The target is a HEPN domain-containing protein from the TACK group.

Target sequence: MSKEHIKRWLTKAHENLRVAESATREGFYSAACFHSQQAAELALKGLILHKLGIQQLTHSLTELAERVSEVEQLSLPSLEDLRWLQDRYLQARYPNARLSEYSRDEAERALRIAKKVLEEVAERVR

Starting nanobody (both chains are numbered sequentially as shown): QVQLVESGGGSVQAGGSLRLSCVASGDTFRILVVGWFRQAPGKEREGVAALGTLIGLTYYADSVKGRFTVSLDNAKNTVYLQMNSLKPEDTALYYCAAELSVVIEWDDPGEYDYWGQGTQVTVSA

A model of the two together, with the target as the first chain:
């Protein structure tokens, strides 16, 4: 598989992570969670495309992680962490899904999970 | 646009140390990777070390691993190359390079769009 495809996916993943960091600093914690999930999703999709040539349409981090585990041994965040982050994405995307405010702690946790995913993926595309 | 300026080169005896600096200006918030390269006379430019600015992963050529350390000071937009236990074979013109997209082959000069003019390191026996 051409490295140009994975490069585009990972660059977009990094852009989302940088947006999430800025959003956390500015107090936009739901946006931070949203973009943290997007960073992780794009990185996993990029890795699957790179290794298998298959484009994934899901937003489910747990489905993507299970798909990756079929072809790579990664030290990804736990399925509990990935599901937690995935729920924040769903809650942020659909305003009626959550009535309570997002917290800085949630944004920071989302960032940590996303960074770990990007780190693991980067190690596998070399 | 990104501009890079290296400094800190010089002459040192074998076993000595130098610290190179790469100061970035312009669209620095967009830089995802900074790499250090070197070129000795008559040789190809080769990768020495690289650092991801967002997730902090570092990479080193086998010939410098354990002796060189790359680090970042975000507040100063500066990447450092700490070079310890220098050997005559480390003599070269050292360049920093930067890239705004993800770099897959960290040691491939072709993956980097922005380059400094270089700083000379000379290690005498």
């Amino acid at each position: 598989m051409s490295k140009e495809h994975i490069k585009r996916w990972l660059t977009k993943a990094h852009e989302n992570l940088r947006v999430a960091e800025s959003a956390t600093r500015e107090g936009f914690y739901s946006a931070a969670c949203f973009h943290s999930q997007q960073a992780a999703e794009l990185a996993l999709k990029g890795l699957i495309l790179h290794k298998l040539g298959i484009q994934q349409l899901t937003h489910s981090l747990t489905e993507l992680a299970e798909r990756v585990s079929e072809v790579e041994q990664l030290s990804l965040p736990s399925l509990e962490d990935l599901r937690w982050l995935q729920d924040r994405y769903l809650q942020a995307r659909y305003p009626n899904a959550r009535l309570s405010e997002y917290s800085r702690d949630e944004a920071e946790r989302a960032l940590r999970i996303a960074k770990k995913v990007l780190e693991e993926v980067a190690e596998r595309v070399r | 646009q990104v501009q890079l300026v290296e400094s800190g080169g010089g002459s040192v005896q074998a076993g000595g140390s130098l610290r190179l600096s790469c100061v970035a200006s312009g669209d620095t918030f967009r830089i995802l990777v900074v790499g250090w390269f070197r070129q000795a006379p008559g040789k190809e430019r080769e990768g020495v070390a690289a650092l991801g600015t967002l997730i902090g992963l570092t990479y080193y050529a086998d010939s410098v691993k354990g002796r060189f350390t790359v680090s970042l000071d975000n507040a100063k937009n500066t990447v450092y190359l700490q070079m310890n236990s220098l050997k005559p074979e480390d003599t070269a013109l050292y360049y920093c390079a930067a890239e705004l997209s993800v770099v897959i082959e960290w040691d491939d000069p072709g993956e980097y769009d922005y380059w400094g003019q270089g700083t000379q390191v000379t290690v005498s026996a």

All structures and outcomes here are computed predictions of the interface, not laboratory measurements.

## Trial 1: positions 52 and 53

The substitutions p.Gly52Phe/p.Thr53Ile, in CDR2, are predicted to improve binding over the starting design. Gly52 has no steady contact, whereas the Phe ring grazes the target's His14. Thr53 brushes the target's Arg18, a touch that Ile does not keep. Nearby, the binder's Leu54 and Leu57 stop packing against the target's Leu17 and Glu119, respectively. These contacts do not explain the gain, and neither substitution can be credited alone. The variant becomes the template, the design on which subsequent substitutions are made.

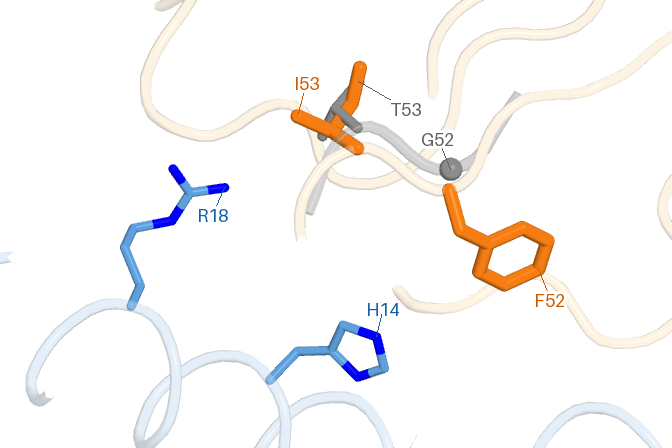
p.Gly52Phe/p.Thr53Ile with the target's His14 and Arg18; old side chains are gray, new ones orange and target residues blue. These views use one predicted model apiece and draw its polar contacts as dashes; the text follows the consensus of the predictions, so the two can differ.

## Trial 2: positions 31 and 101

With p.Ile31Asp/p.Ser101Arg, predicted affinity falls sharply. In the template, Ile31 of CDR1 hydrogen-bonds through its backbone to the target's Arg18, and Ser101 of CDR3 rests against the target's Thr11. The variant has no reliable docked arrangement, so its contacts cannot be read. A long, positive Arg may fit poorly near the target's Lys7. The template stays.

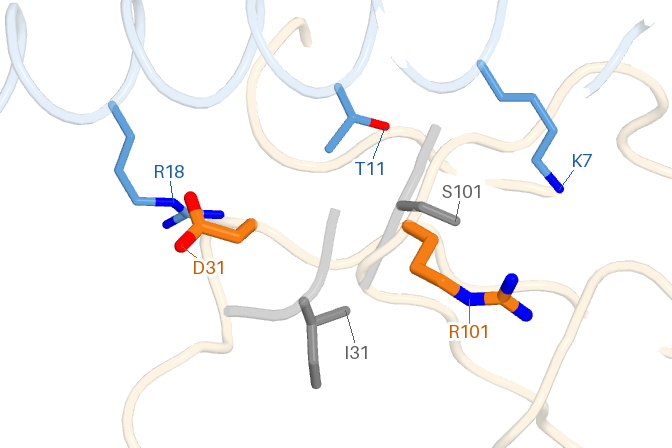
p.Ile31Asp/p.Ser101Arg laid onto the template's pose, with the target's Lys7, Thr11 and Arg18.

## Trial 3: positions 30 and 111

The pair p.Arg30Asp/p.Glu111Lys brings a large predicted loss and is dropped. Arg30 in CDR1 only skims the target's Arg18, but Glu111 in CDR3 forms a salt bridge with the target's Lys7. The variant cannot be placed with confidence. Reversing the charge at 111 would turn attraction into repulsion, a plausible cause, though Asp30 may contribute.

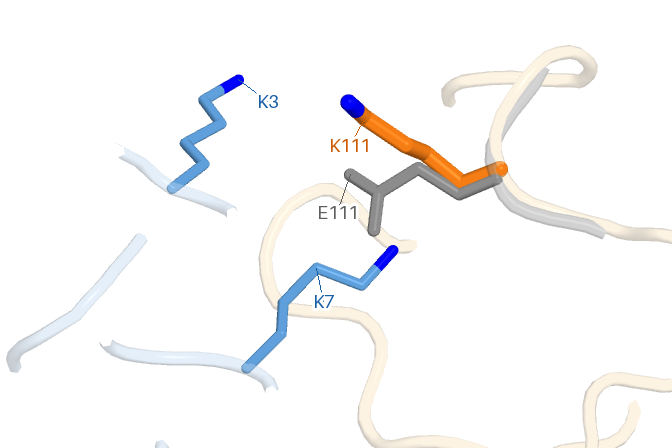
p.Glu111Lys laid onto the template's pose, with the target's Lys3 and Lys7.

## Trial 4: positions 54 and 59

Predicted binding is essentially unchanged by p.Leu54Val/p.Tyr59Trp, both in CDR2. Leu54 packs against the target's His14 and Arg18, and the shorter Val against Leu17 and Arg18. Trp59 keeps Tyr's contact with the target's Arg126 and also reaches Glu123, while the binder's Ile104 loses touch with the target's Ile6. Gains and losses may cancel, and the template is kept.

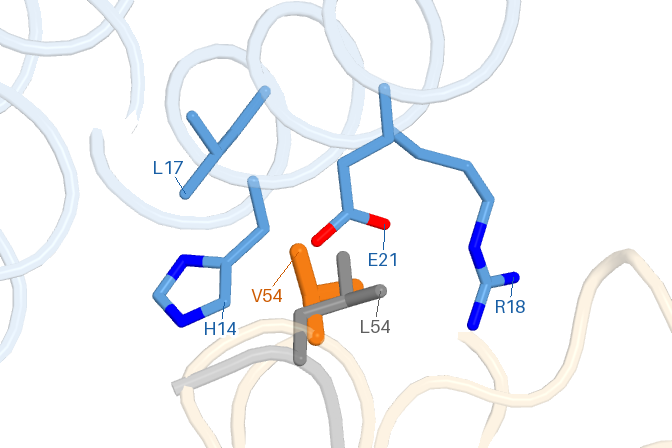
p.Leu54Val with the target's His14, Leu17, Arg18 and Glu21.

## Trial 5: position 29

The CDR1 substitution p.Phe29Tyr leaves predicted affinity about level. Both residues hydrogen-bond to the target's Arg18 through the backbone, so the added hydroxyl probably has little to offer. Phe29 remains.

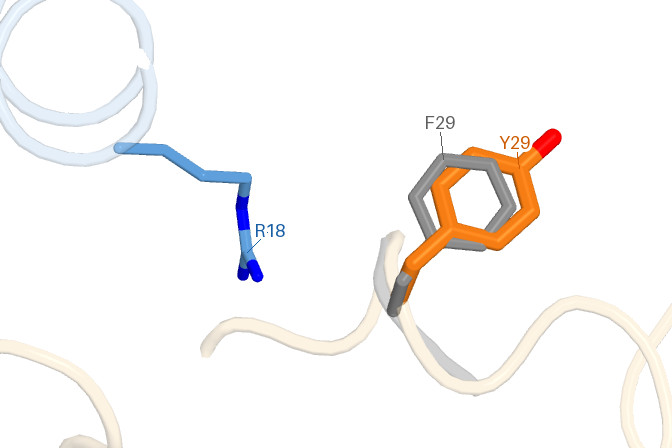
p.Phe29Tyr with the target's Arg18.

## Trial 6: positions 32 and 111

Under p.Leu32Thr/p.Glu111Asp, the modelled interface deteriorates greatly. In the template, Leu32 of CDR1 lies against the target's His14 and Glu111 pairs with the target's Lys7; the variant has no dependable pose. Thr offers less nonpolar surface, and Asp keeps the charge but with a shorter reach. Either could be responsible, and neither is retained.

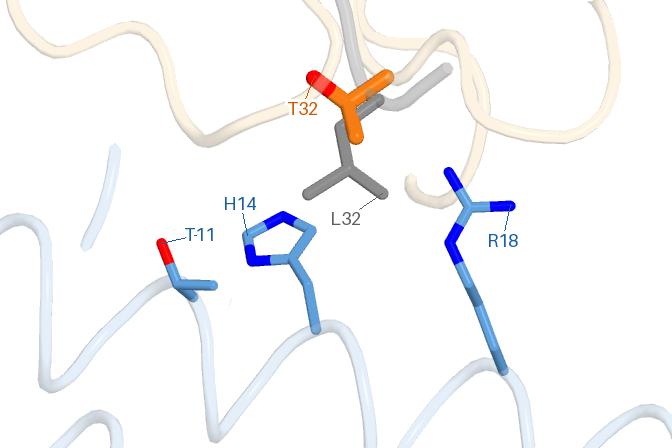
p.Leu32Thr with the target's Thr11, His14 and Arg18.

## Trial 7: position 59

On its own, p.Tyr59Ser is predicted to impair binding severely. Tyr59 packs against the target's Arg126, whereas Ser makes a hydrogen bond to it. An aromatic ring offers arginine a broad surface that a small hydroxyl apparently cannot replace, which also fits the tolerance of Trp in trial 4. Tyr59 stays.

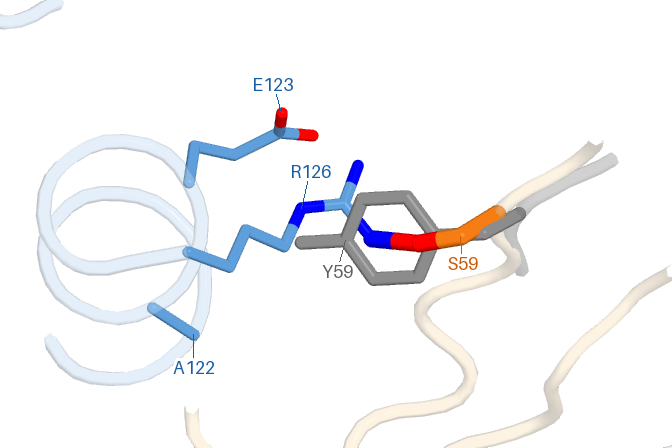
p.Tyr59Ser with the target's Ala122, Glu123 and Arg126.

## Trial 8: positions 55 and 101

The combination p.Ile55Val/p.Ser101Tyr is expected to hurt binding badly. The template's Ile55, in CDR2, makes hydrophobic contact with the target's Leu118, and Ser101 sits against the target's Thr11. No trustworthy complex emerges for the variant. Val may fall short of Leu118, or Tyr may crowd the space beside Thr11. Both are discarded.

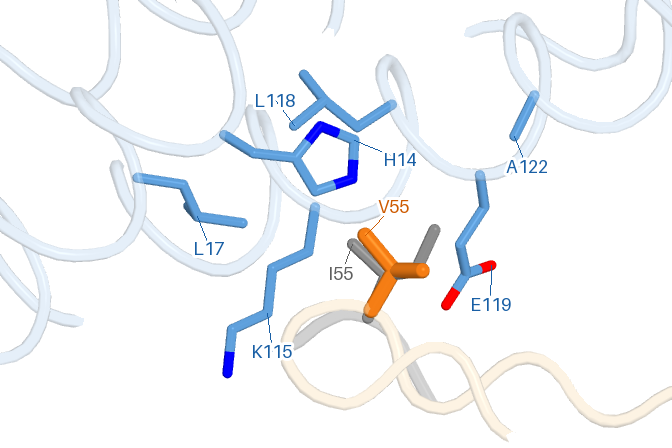
p.Ile55Val with the target's His14, Leu17, Lys115, Leu118, Glu119 and Ala122.

## Trial 9: positions 105 and 111

A steep predicted loss follows p.Glu105Leu/p.Glu111Gln in CDR3. The template's Glu105 lightly touches the target's Lys3 and Arg126, and Glu111 bridges to Lys7. The variant's placement is uncertain. Removing both negative charges probably weakens attraction to this basic region, even though Gln is nearly the shape of Glu. The glutamates are kept.

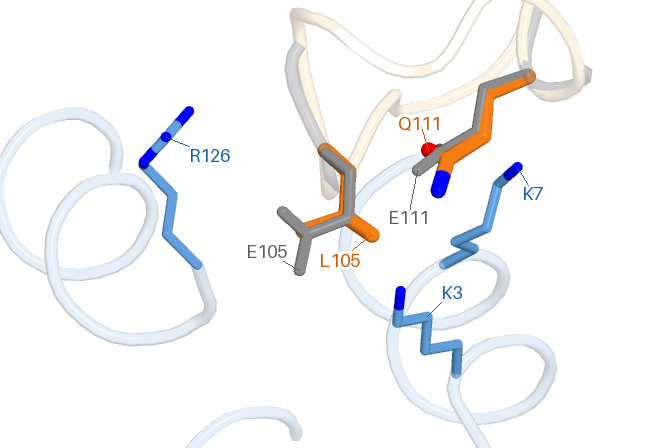
p.Glu105Leu/p.Glu111Gln laid onto the template's pose, with the target's Lys3, Lys7 and Arg126.

## Trial 10: positions 102 and 106

Predicted affinity falls heavily with p.Val102Leu/p.Trp106Phe, again in CDR3. Val102 nestles against the target's Leu10, Thr11 and His14, with a backbone hydrogen bond to Thr11, while Trp106 grazes the target's Arg126. The variant finds no convincing pose. Although both changes are conservative, Leu may overfill a snug site, or Phe may support the loop less well. The template is unchanged.

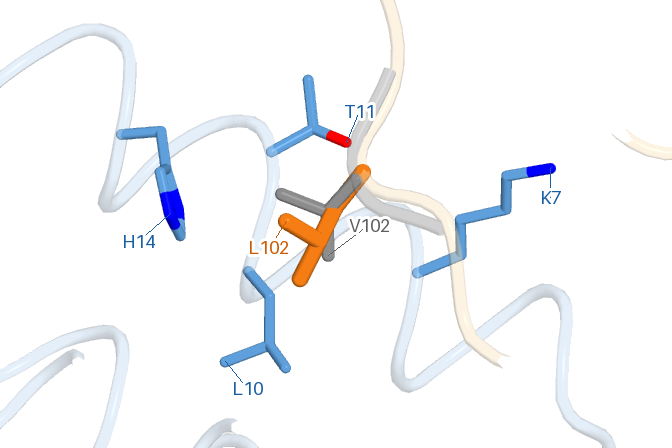
p.Val102Leu with the target's Lys7, Leu10, Thr11 and His14.

## Trial 11: positions 55 and 101

The substitutions p.Ile55Lys/p.Ser101Asn are predicted to impair binding greatly. Ile55 and Ser101 lie on the target's Leu118 and Thr11, respectively, but their replacements cannot be located reliably. Lys would bring a charge to a hydrophobic contact near the target's Lys115, and Asn is bulkier than Ser. The blame cannot be divided, and neither is adopted.

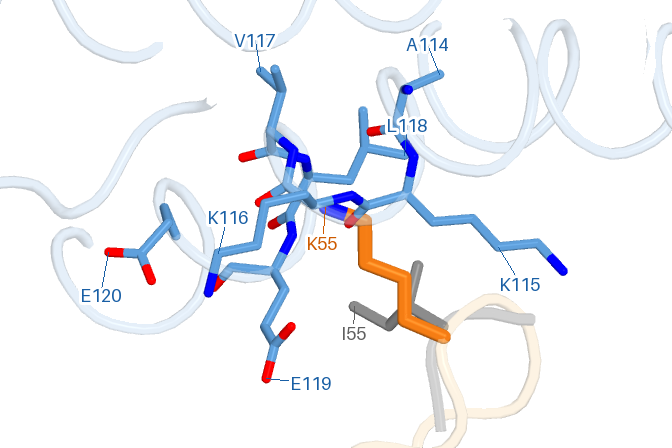
p.Ile55Lys laid onto the template's pose, with the target's stretch from Ala114 to Glu120.

## Trial 12: position 106

With p.Trp106Asp alone, the modelled interface deteriorates drastically. Trp106 has only a glancing contact with the target's Arg126, and although Asp might seem a natural partner for arginine, the variant has no credible docking. So light a contact hardly explains the loss; the large ring may help hold CDR3 in shape. Trp106 stays.

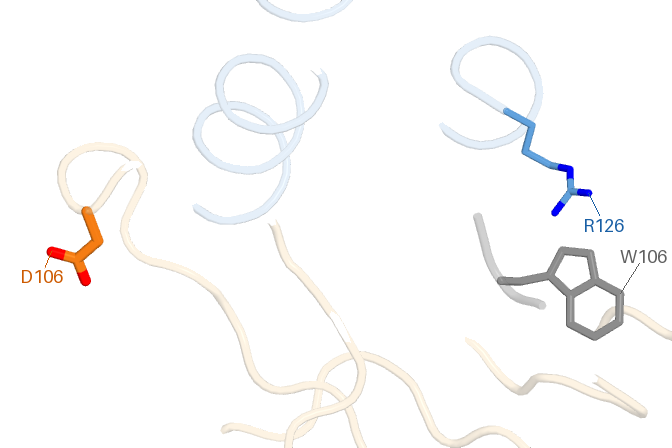
p.Trp106Asp laid onto the template's pose, with the target's Arg126.

## Trial 13: positions 52 and 101

The pair p.Phe52Trp/p.Ser101Asp gives a predicted loss, though a less severe one. Where Phe52 grazes the target's His14, Trp packs against both His14 and Ala122. Asp101, however, keeps only a faint touch of Ser's contact with the target's Thr11, and the binder's Ile104 loses the target's Ile6. Extra contact in CDR2 may come at the expense of CDR3's fit. The template stands.

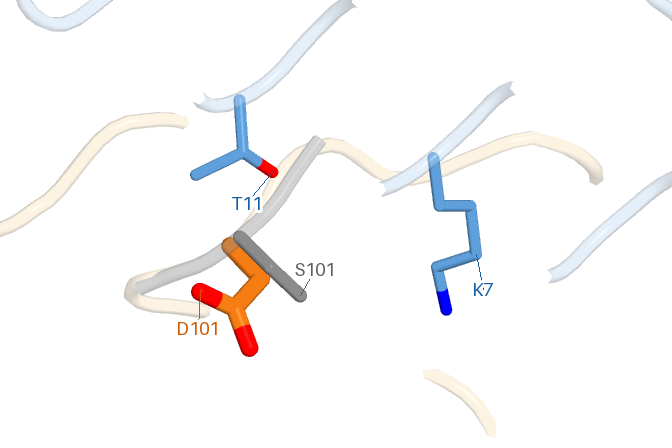
p.Ser101Asp with the target's Lys7 and Thr11.

## Trial 14: positions 104 and 106

Introducing p.Ile104Glu/p.Trp106Gln is expected to hurt binding greatly. The template's Ile104 packs among the target's Lys3, Ile6, Lys7 and Val125, with Trp106 brushing Arg126. The variant's binding mode is unresolved. Lysines have nonpolar stems, so this site may suit Ile better than Glu despite its charge, but losing Trp106 could suffice, as in trial 12. Neither change is kept.

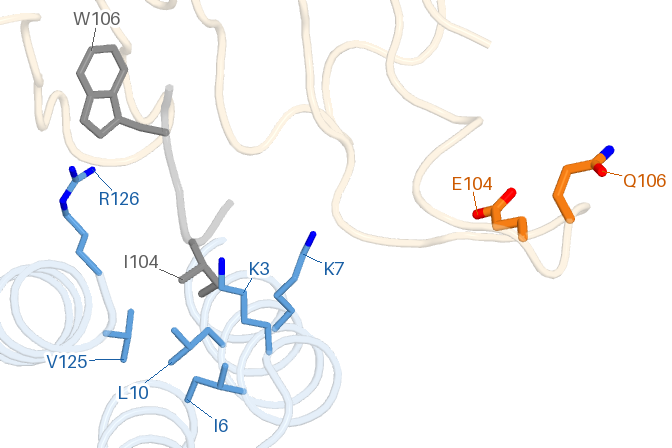
p.Ile104Glu/p.Trp106Gln laid onto the template's pose, with the target's Lys3, Ile6, Lys7, Leu10, Val125 and Arg126.

## Trial 15: positions 55 and 105

Predicted affinity drops far below the template's with p.Ile55His/p.Glu105Val. Ile55 ordinarily rests on the target's Leu118, and Glu105 skims the target's Lys3 and Arg126; the variant cannot be confidently positioned. A polar ring may match Leu118 poorly, and Val removes a charge that complements the basic residues. The pair is set aside.

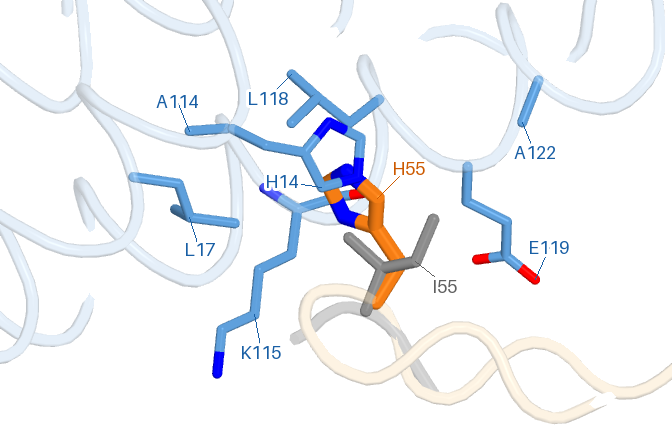
p.Ile55His laid onto the template's pose, with the target's His14, Leu17, Ala114, Lys115, Leu118, Glu119 and Ala122.

## Trial 16: position 54

The single substitution p.Leu54Ala is predicted to improve binding. Leu54 packs against the target's His14 and Arg18, while the smaller Ala keeps both and adds Leu17. The binder's Leu32 gains the target's Thr11 and Arg18, and Ile53 gains Arg18, although Ile104 loses Ile6. Trimming the side chain probably lets CDR1 and CDR2 settle closer to the helix. Val gave no net gain in trial 4, but it is larger and came with another substitution. Ala54 joins the template.

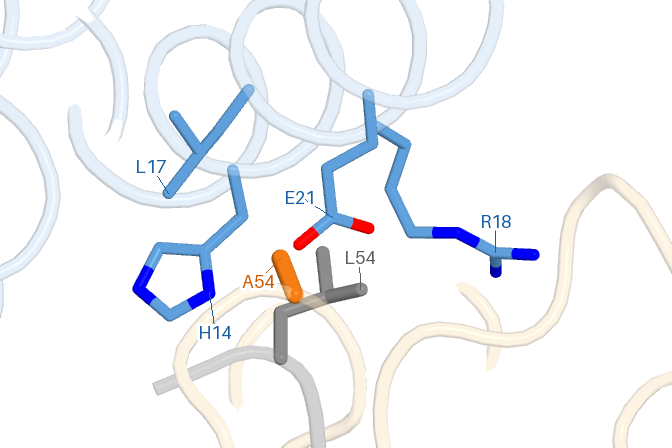
p.Leu54Ala with the target's His14, Leu17, Arg18 and Glu21.

## What the predictions favor

The best design carries p.Gly52Phe/p.Thr53Ile/p.Leu54Ala. It is predicted to bind far better than the starting nanobody, with moderate confidence in the modelled interface.

Final sequence: QVQLVESGGGSVQAGGSLRLSCVASGDTFRILVVGWFRQAPGKEREGVAALFIAIGLTYYADSVKGRFTVSLDNAKNTVYLQMNSLKPEDTALYYCAAELSVVIEWDDPGEYDYWGQGTQVTVSA

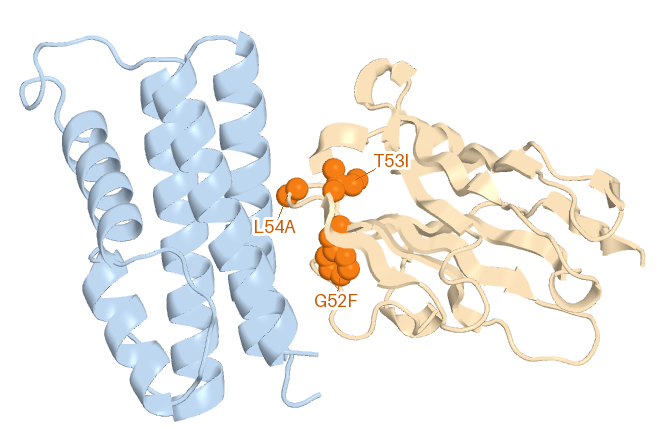
The final complex, with the target pale blue, the binder pale orange and side chains that differ from the start as orange spheres.

Along the target helix from Leu10 to Arg18, the predictions favor a close, largely nonpolar fit: a small Ala54, flanked by Phe52 and Ile53, together with Leu32 and Val102. The backbones of binder residues 29 and 31 hydrogen-bond to the target's Arg18, and that of Val102 to Thr11. Hydrophobic Ile55 covers the target's Leu118, and Ile104 lies among Lys3, Lys7 and Val125. The target's basic residues are met by Glu105 at Lys3, Glu111 at Lys7, and the aromatic Tyr59 and Trp106 at Arg126.

The clearest changes to avoid are replacing the ring at 59 or 106 with a small polar or acidic group, since each alone brings a large predicted loss. The predictions also disfavor enlarging Ser101 or Val102, shortening Leu32, replacing Ile55 or Ile104, and neutralizing, shortening or reversing the glutamate at 111 or removing the one at 105. Those warnings are less certain, because each rests on paired substitutions.